Sequence variants of a nanobody against a Sclerotiniaceae Clr5 domain-containing protein

The starting design was a 125-residue nanobody that laid its CDR3 along a strand near the N-terminus of its target, a Clr5 domain-containing protein from Sclerotiniaceae, while CDR1 and CDR2 rested against the target's helices. All structures and outcomes here were computed, and none was tested in the laboratory.

Target sequence, possibly one domain of the protein: METQTIEFTVEQLLDLHRYWITELFIMDKKSEEEIVNLLHHHKIDVTPSTLHSYLSNWNLLTPRSYMPEYADHRSQC

Starting nanobody: QVQLQESGGGLVQAGGSLRLSCTTSGFTYPPYLMSWFRQAPGEEREFVGAINLISGRTTYADSVKGRFTISRDNAKNTFYLQMNSLKTEDTAVYYCAASRYVPGRGRTTILHTYWGQGTQVTVSS

In silico complex, binder last:
């Protein structure tokens, strides 16, 4: 059976895995170091500084990420 | 020496159920994604569904959503496709596929996909 390959940059891989990384960081409360190590285990070769930048861009490093504001938005919908 | 082997195919009446299995071996590190595809005679291979083995999330083609379910048994390195409410249109050879990341050139990573040989599912009316 013929094999198939697709090539990605680390940035593309982080975008692809955004929801999973968010769950690890917010719900499972994994540290950035733990997340980097997990990604490395799956050959996603991210640096700690790159991961930090993406968490910041996703607005996951501000105090608002820990407030129950998210639950209020769901109840208004 | 990566190997994928589908099993569980056969003949079933419309409205019936069937469970396919895909057993994997030979991976030096885990795949990221396990997928099911199907191909009817004279047709292009069609995506059926996938499970992301890192997150556990599943995705299905619209044509099978609500009728088919993917699950896994990590202890047996086995992935399942539970097919319910089968229709004659579901008749096809079903393939499992495993995709894993491997290092690419420079600062890139390659998603490499391995395919099984397929198992025939025939749905009679």
């Amino acid at each position: 059976m013929e094999t198939q390959t697709i090539e990605f940059t680390v940035e593309q891989l982080l975008d692809l895995h955004r929801y999973w990384i968010t769950e690890l960081f917010i719900m499972d409360k994994k540290s950035e170091e733990e997340i980097v190590n997990l990604l490395h285990h799956h050959k996603i070769d991210v640096t700690p500084s790159t991961l930090h930048s993406y968490l910041s861009n996703w607005n996951l490093l501000t105090p608002r990420s820990y407030m129950p504001e998210y639950a209020d938005h769901r109840s208004q919908c | 020496q990566v190997q994928l082997q589908e099993s569980g195919g056969g003949l079933v009446q419309a409205g019936g159920s069937l469970r396919l299995s895909c057993t994997t071996s030979g991976f030096t590190y885990p795949p990221y994604l396990m997928s099911w595809f199907r191909q009817a005679p004279g047709e292009e291979r069609e995506f059926v569904g996938a499970i992301n083995l890192i997150s556990g999330r599943t995705t299905y083609a619209d044509s099978v959503k609500g009728r088919f379910t993917i699950s896994r048994d990590n202890a047996k390195n086995t992935f399942y496709l539970q097919m319910n409410s089968l229709k004659t249109e579901d008749t096809a050879v079903y393939y499992c596929a495993a995709s894993r990341y491997v290092p690419g050139r420079g600062r890139t990573t390659i998603l490499h996909t391995y395919w099984g040989q397929g198992t025939q599912v025939t749905v009679s009316s």

Numbering is sequential along each chain, not by an antibody scheme, and all edits were in the binder. Binder Thr109, Leu111 and Thr113 made backbone hydrogen bonds with target Phe8, Ile6 and Gln4, respectively. Binder Tyr32 and Tyr101 met target His17, and binder Ile54 lay against target Trp20 and His42. Each mutant was built on and compared with the baseline, meaning the best design up to that point.

The first mutant was Tyr32Thr/Tyr101Asp. Tyr32 had rested on target His17, while Tyr101 had hydrogen-bonded to that histidine and touched target Leu13 and Ile44. The pair was disfavored by the calculation, and no reliable pose emerged. Losing both rings and putting a charge near hydrophobic residues were plausible costs.

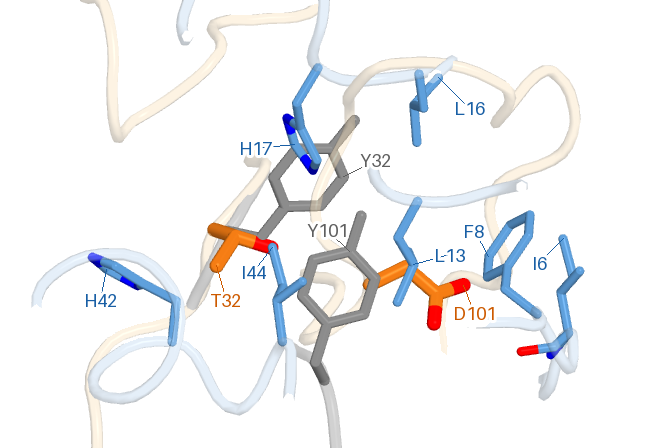
Tyr32Thr/Tyr101Asp overlaid on the baseline pose, with old side chains gray, new ones orange, and target residues including Leu13, His17 and Ile44 blue. Only one of the repeated predictions is pictured each time, with dashes for its possible hydrogen bonds; the text goes by what most predictions agree on, which may be fewer bonds.

Tyr101Phe/Leu111Val removed the hydroxyl from the tyrosine bonded to target His17 and shortened a leucine that lay against target Phe8. This was predicted to weaken binding. The binder could not be placed with confidence, so a lost hydrogen bond and reduced packing were only candidate explanations.

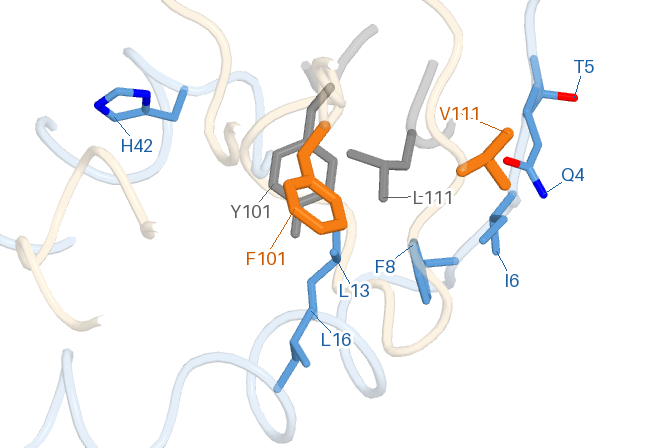
Tyr101Phe/Leu111Val overlaid on the baseline pose, near target Ile6, Phe8 and Leu13.

In Tyr29Glu/His112Ser, the old tyrosine had leaned on target Lys43 and the histidine on target Thr5. The combination was computed to be unfavorable and left the pose uncertain. Glutamate beside lysine can form a salt bridge, but any such attraction apparently failed to make up for the two rings.

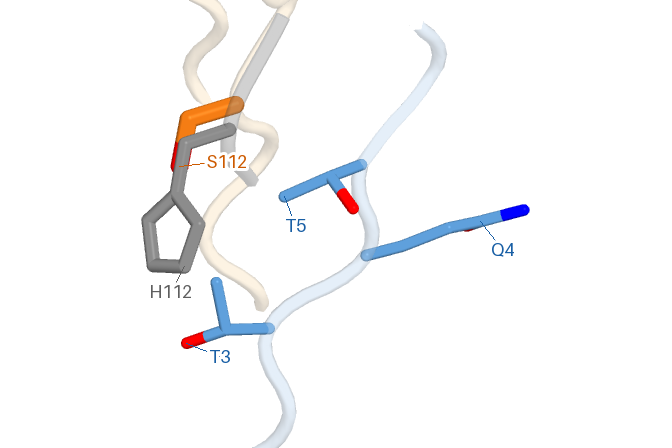
His112Ser beside target Thr3, Gln4 and Thr5.

His112Ile changed only the residue lying on target Thr5. The calculation favored it, and it became the baseline. Isoleucine kept that contact, and binder Ile54 gained one with target Leu38. Side chains branched at the beta carbon suit an extended backbone, so isoleucine may have steadied the paired strand.

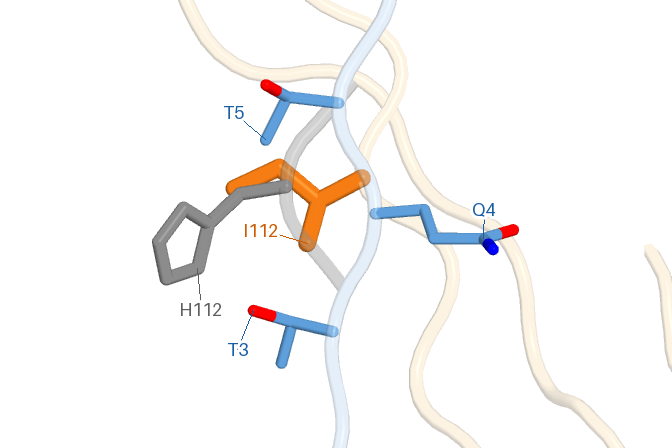
His112Ile with target Thr3, Gln4 and Thr5.

Arg57Gln replaced a CDR2 arginine that formed salt bridges with target Glu23 and Asp28. It was predicted to weaken binding greatly, and no dependable complex was obtained. Glutamine is shorter and neutral, so it probably could not engage this acidic patch as arginine had.

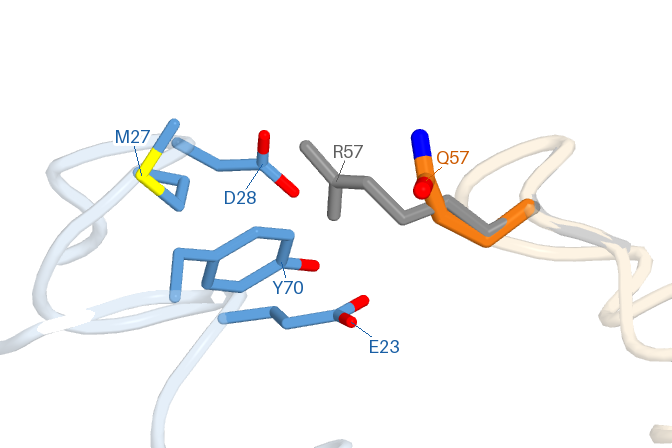
Arg57Gln overlaid on the baseline pose, near target Glu23, Met27 and Asp28.

Next came Tyr32Phe/Tyr114Ala. In the baseline, Tyr32 touched target His17 and Trp20, and Tyr114 covered target Thr3. The calculation strongly disfavored this mutant and gave no clear placement. Removing the ring at 114 was the larger chemical change, but the missing hydroxyl at 32 could also have mattered.

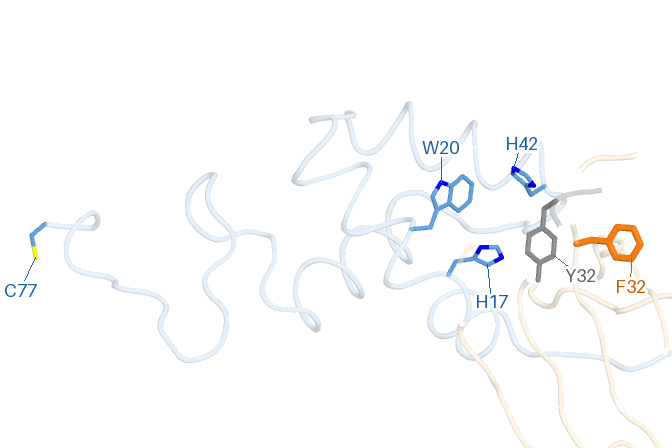
Tyr32Phe among target His17, Trp20 and His42.

Tyr101His/Pro103Thr altered the tyrosine set among target Leu13, His17 and Ile44, along with a proline resting on target Lys43. The result was computed to be unfavorable, with no trustworthy pose. Histidine offers less hydrophobic surface than tyrosine, and replacing proline may have loosened CDR3.

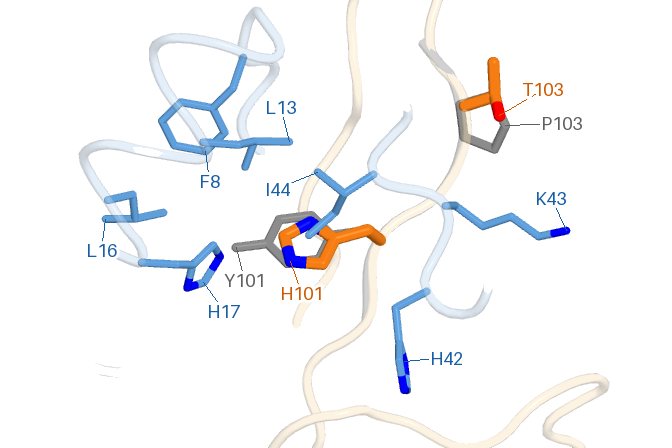
Tyr101His/Pro103Thr near target Leu13, His17, Lys43 and Ile44.

Ser55Ala/Arg107Gly changed a serine that grazed target Glu23 and an arginine that just reached target Thr9 and Val10. Together the edits were predicted to strengthen binding, and both were carried forward. Ala55 settled against target Trp20, while Gly107 had no persistent partner. Binder Ile54 lost its packing with target Leu38, as did binder Pro103 with target Lys43. The new methyl-to-ring contact may have helped, though glycine could equally have eased the loop's turn.

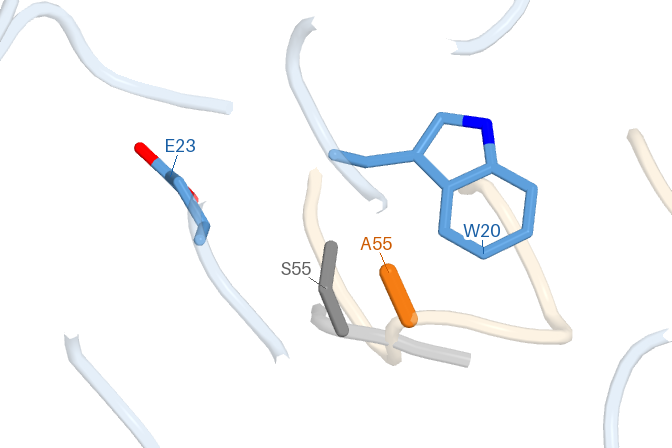
Ser55Ala beside target Trp20 and Glu23.

Arg57His/Thr113Val replaced the arginine bridging target Glu23 and Asp28 and the threonine paired with the backbone of target Gln4. Predicted binding was essentially unchanged, so the baseline stayed. His57 lay against target Glu23 and hydrogen-bonded to it, while Val113 kept the backbone bond. Histidine may have partly substituted for arginine, or valine may have offset a loss.

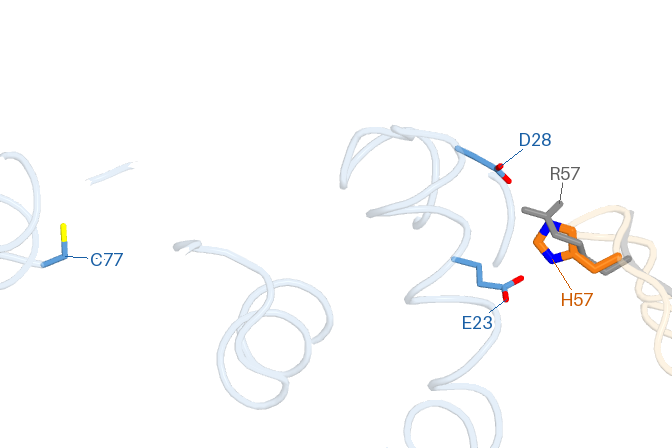
Arg57His with target Glu23, Asp28 and Cys77.

Arg57His/Leu111Phe combined the same edit at the acidic patch with a larger residue in place of the leucine on target Phe8. This pairing was strongly disfavored by the calculation, and its pose was unresolved. Since His57 had been tolerated alongside Val113, suspicion fell on the bulk of Phe111, although that edit was not isolated.

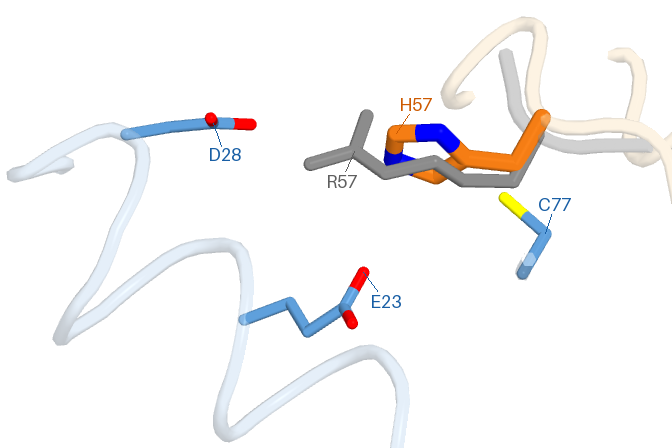
Arg57His overlaid on the baseline pose, near target Glu23, Asp28 and Cys77.

In Pro31Asn/Ile54Gln, the proline had only brushed target His42, whereas the isoleucine had sat against both target Trp20 and His42. Binding was predicted to weaken sharply, and no convincing arrangement was found. A polar amide probably suited those rings poorly, and CDR1 may also have lost useful rigidity.

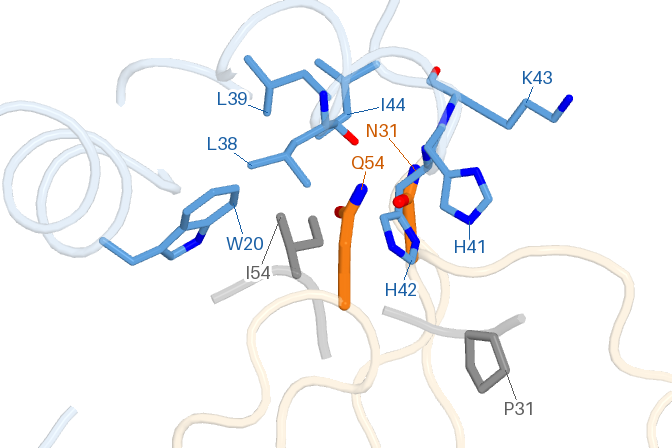
Pro31Asn/Ile54Gln overlaid on the baseline pose, near target Trp20, Leu38 and His42.

Ile112Leu swapped the residue on target Thr5 for its isomer. It was computed to be highly unfavorable. Leucine still touched Thr5, but binder Ile54 lost contact with target Trp20. The local contacts did not explain so large an effect. One reading was that this position benefited from isoleucine's beta-branched shape, and that hydrophobicity alone was not enough.

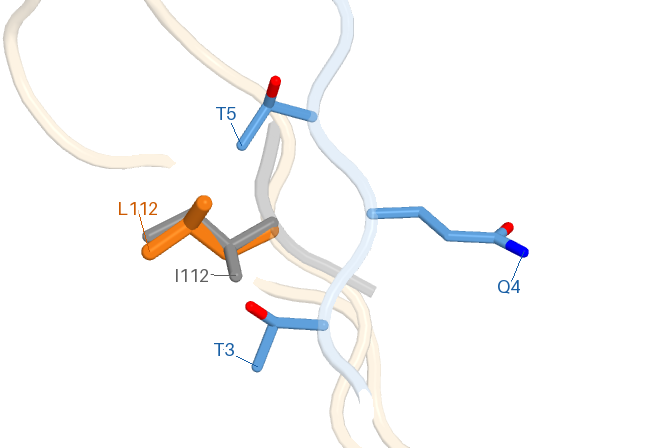
Ile112Leu alongside target Thr3, Gln4 and Thr5.

Arg100Val/Leu111Ala replaced an arginine with no regular target partner and trimmed the leucine against target Phe8. The calculation disfavored it. Ala111 still touched Phe8 and paired with target Ile6. Elsewhere, binder Ile54 traded target Trp20 for His17, binder Ala55 reached target Leu24, and the backbone of binder Pro31 hydrogen-bonded to target His42. Thinner packing on the target's Phe8 and Trp20 may have outweighed those gains.

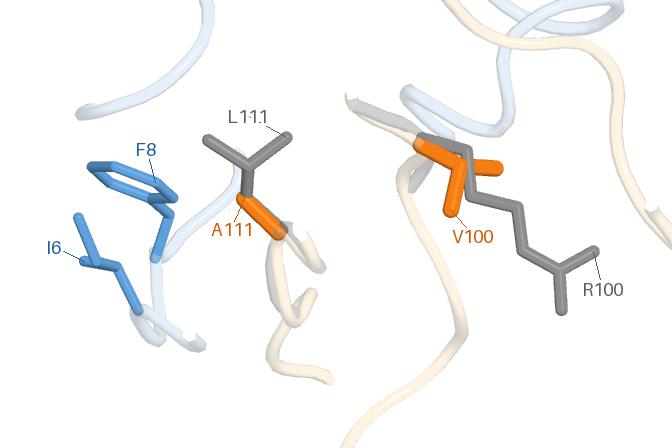
Arg100Val/Leu111Ala with target Ile6 and Phe8.

Ala55Phe put a ring where a methyl group had met target Trp20. The change was computed to be about neutral, and alanine was retained. Phe55 lay on target Leu24 instead, binder Ile54 regained target Leu38, and binder Tyr32 lost target His42. The site seemed to have room for a large side chain, but only through an exchange of contacts.

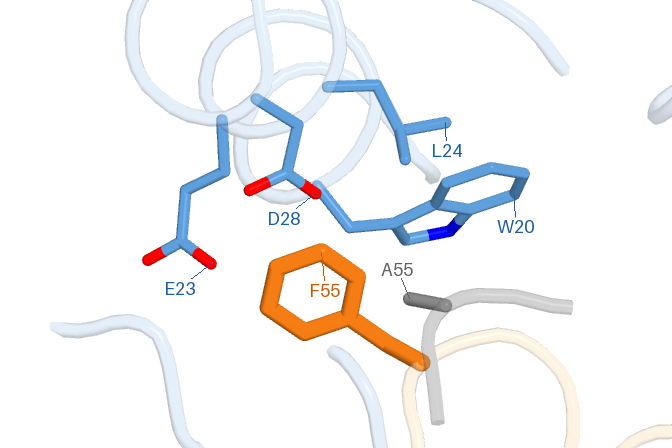
Ala55Phe near target Trp20, Glu23 and Leu24.

Ile54Thr/Tyr101Gln changed the isoleucine on target Trp20 and His42, plus the tyrosine that now touched target Phe8, Leu13 and Ile44 and bonded to His17. A large weakening of binding was predicted, without a credible pose. Both edits put smaller polar groups against largely hydrophobic surfaces, which was the likely problem, though their shares could not be separated.

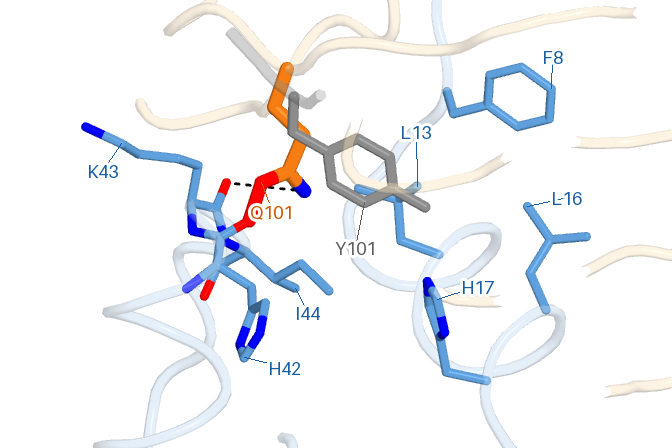
Tyr101Gln among target Phe8, Leu13, His17 and Ile44.

Tyr29Phe/Thr109Val edited the tyrosine on target Lys43 and the threonine that paired with target Phe8 and touched Leu13. It was favored by the calculation, and both edits joined the baseline. Phe29 and Val109 kept all of these contacts. Each edit removed a hydroxyl while largely preserving shape, so either or both may have lowered the cost of shedding water at the interface.

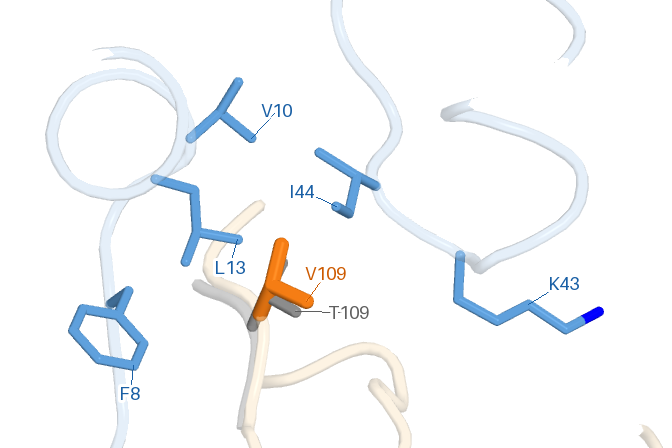
Thr109Val near target Phe8, Val10 and Leu13.

Ala55Ser/Leu111Phe restored serine where alanine met target Trp20 and enlarged the leucine on target Phe8. The mutant was computed to be very unfavorable. Ser55 made only glancing contact with target Leu24, while Phe111 kept its backbone bond and touched both target Ile6 and Phe8. The lost tryptophan contact, an awkward fit for the new ring, or both could have been responsible.

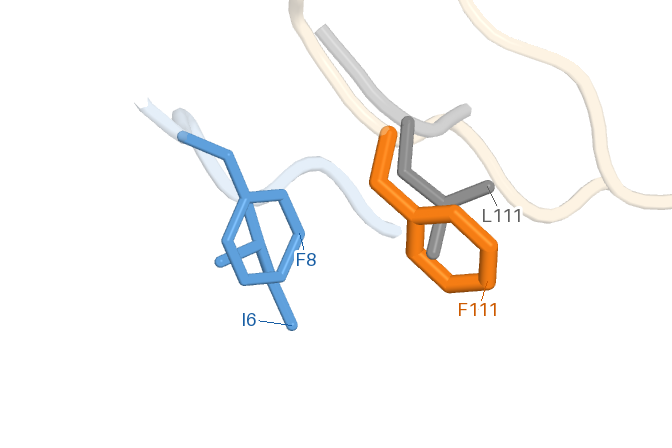
Leu111Phe beside target Ile6 and Phe8.

In Thr59Asp/Leu111Val, the threonine had skimmed target Gln76 and Cys77, and the leucine had covered target Phe8. The edits were predicted to weaken binding substantially. Asp59 had no lasting contact, and Val111 kept the leucine's partners. Binder Asn52 gained target Trp20, and binder Tyr101 took over from Tyr32 on target His42. These shifts offered no clear explanation, though valine's shorter reach or an added charge near the target's C-terminus may have hurt.

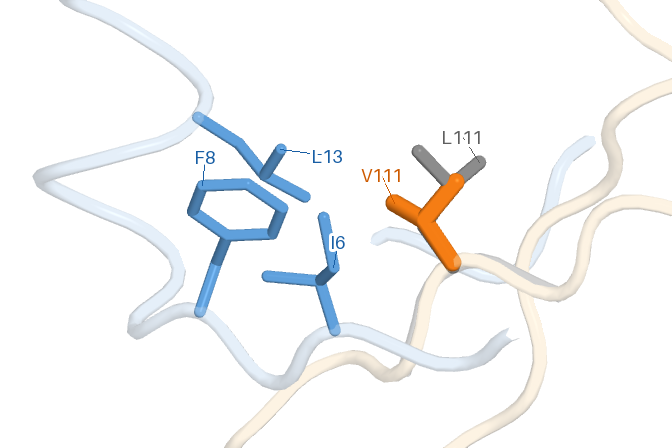
Leu111Val with target Ile6, Phe8 and Leu13.

Ala50Val/Pro103Tyr enlarged an alanine in light contact with target Cys77 and a proline at the edge of target Lys43. The calculation disfavored this heavily and could not settle on a pose. Either site may have lacked room, or CDR3 may have depended on proline for its shape.

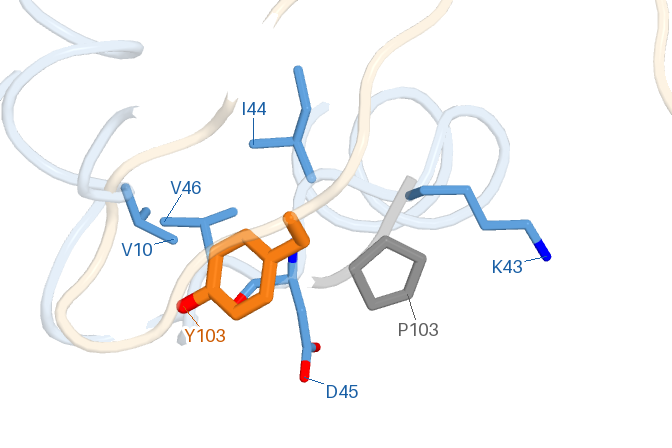
Pro103Tyr overlaid on the baseline pose, near target Lys43, Ile44 and Asp45.

The best design overall carried Tyr29Phe/Ser55Ala/Arg107Gly/Thr109Val/His112Ile. The calculation favored it over the start by a wide margin, and its interface was predicted with moderate confidence.

Its sequence was: QVQLQESGGGLVQAGGSLRLSCTTSGFTFPPYLMSWFRQAPGEEREFVGAINLIAGRTTYADSVKGRFTISRDNAKNTFYLQMNSLKTEDTAVYYCAASRYVPGRGGTVILITYWGQGTQVTVSS

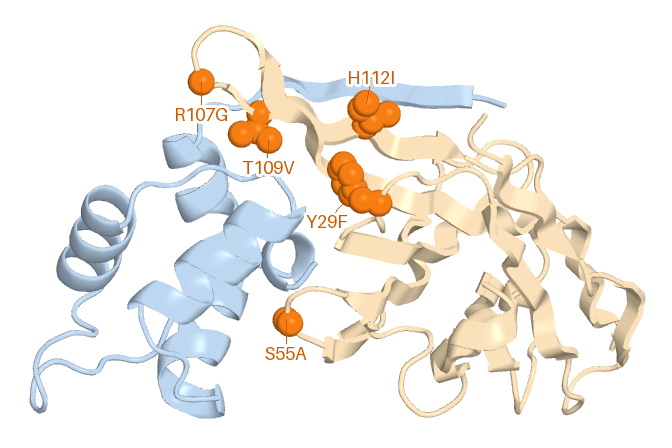
The whole final complex, with the target pale blue, the binder pale orange, and side chains that differ from the start as orange spheres.

The predictions favored a binder whose residues 109 to 115 ran along the target strand from Phe8 to Glu2, held by backbone hydrogen bonds and mostly hydrophobic side chains. Isoleucine at binder 112, against target Thr5, was the only gain traced to a single edit, and leucine was a poor substitute. At binder 111, leucine appeared preferable, since every mutant with alanine, valine or phenylalanine there was disfavored, although each carried a second edit. Valine at 109 with phenylalanine at 29, and alanine at 55 with glycine at 107, were favored as pairs.

On the helices, the predictions favored hydrophobic Ile54 against target Trp20 and His42, a nonpolar residue at binder 55, and tyrosines at binder 32 and 101 around target His17. Arginine suited binder 57, facing target Glu23 and Asp28, with histidine tolerated in one combination. The change most clearly worth avoiding there was glutamine. On the weaker evidence of paired edits, the predictions also argued against polar replacements at binder 54, stripping the rings from binder 29, 32, 101 or 114, and replacing the binder's prolines at 31 and 103.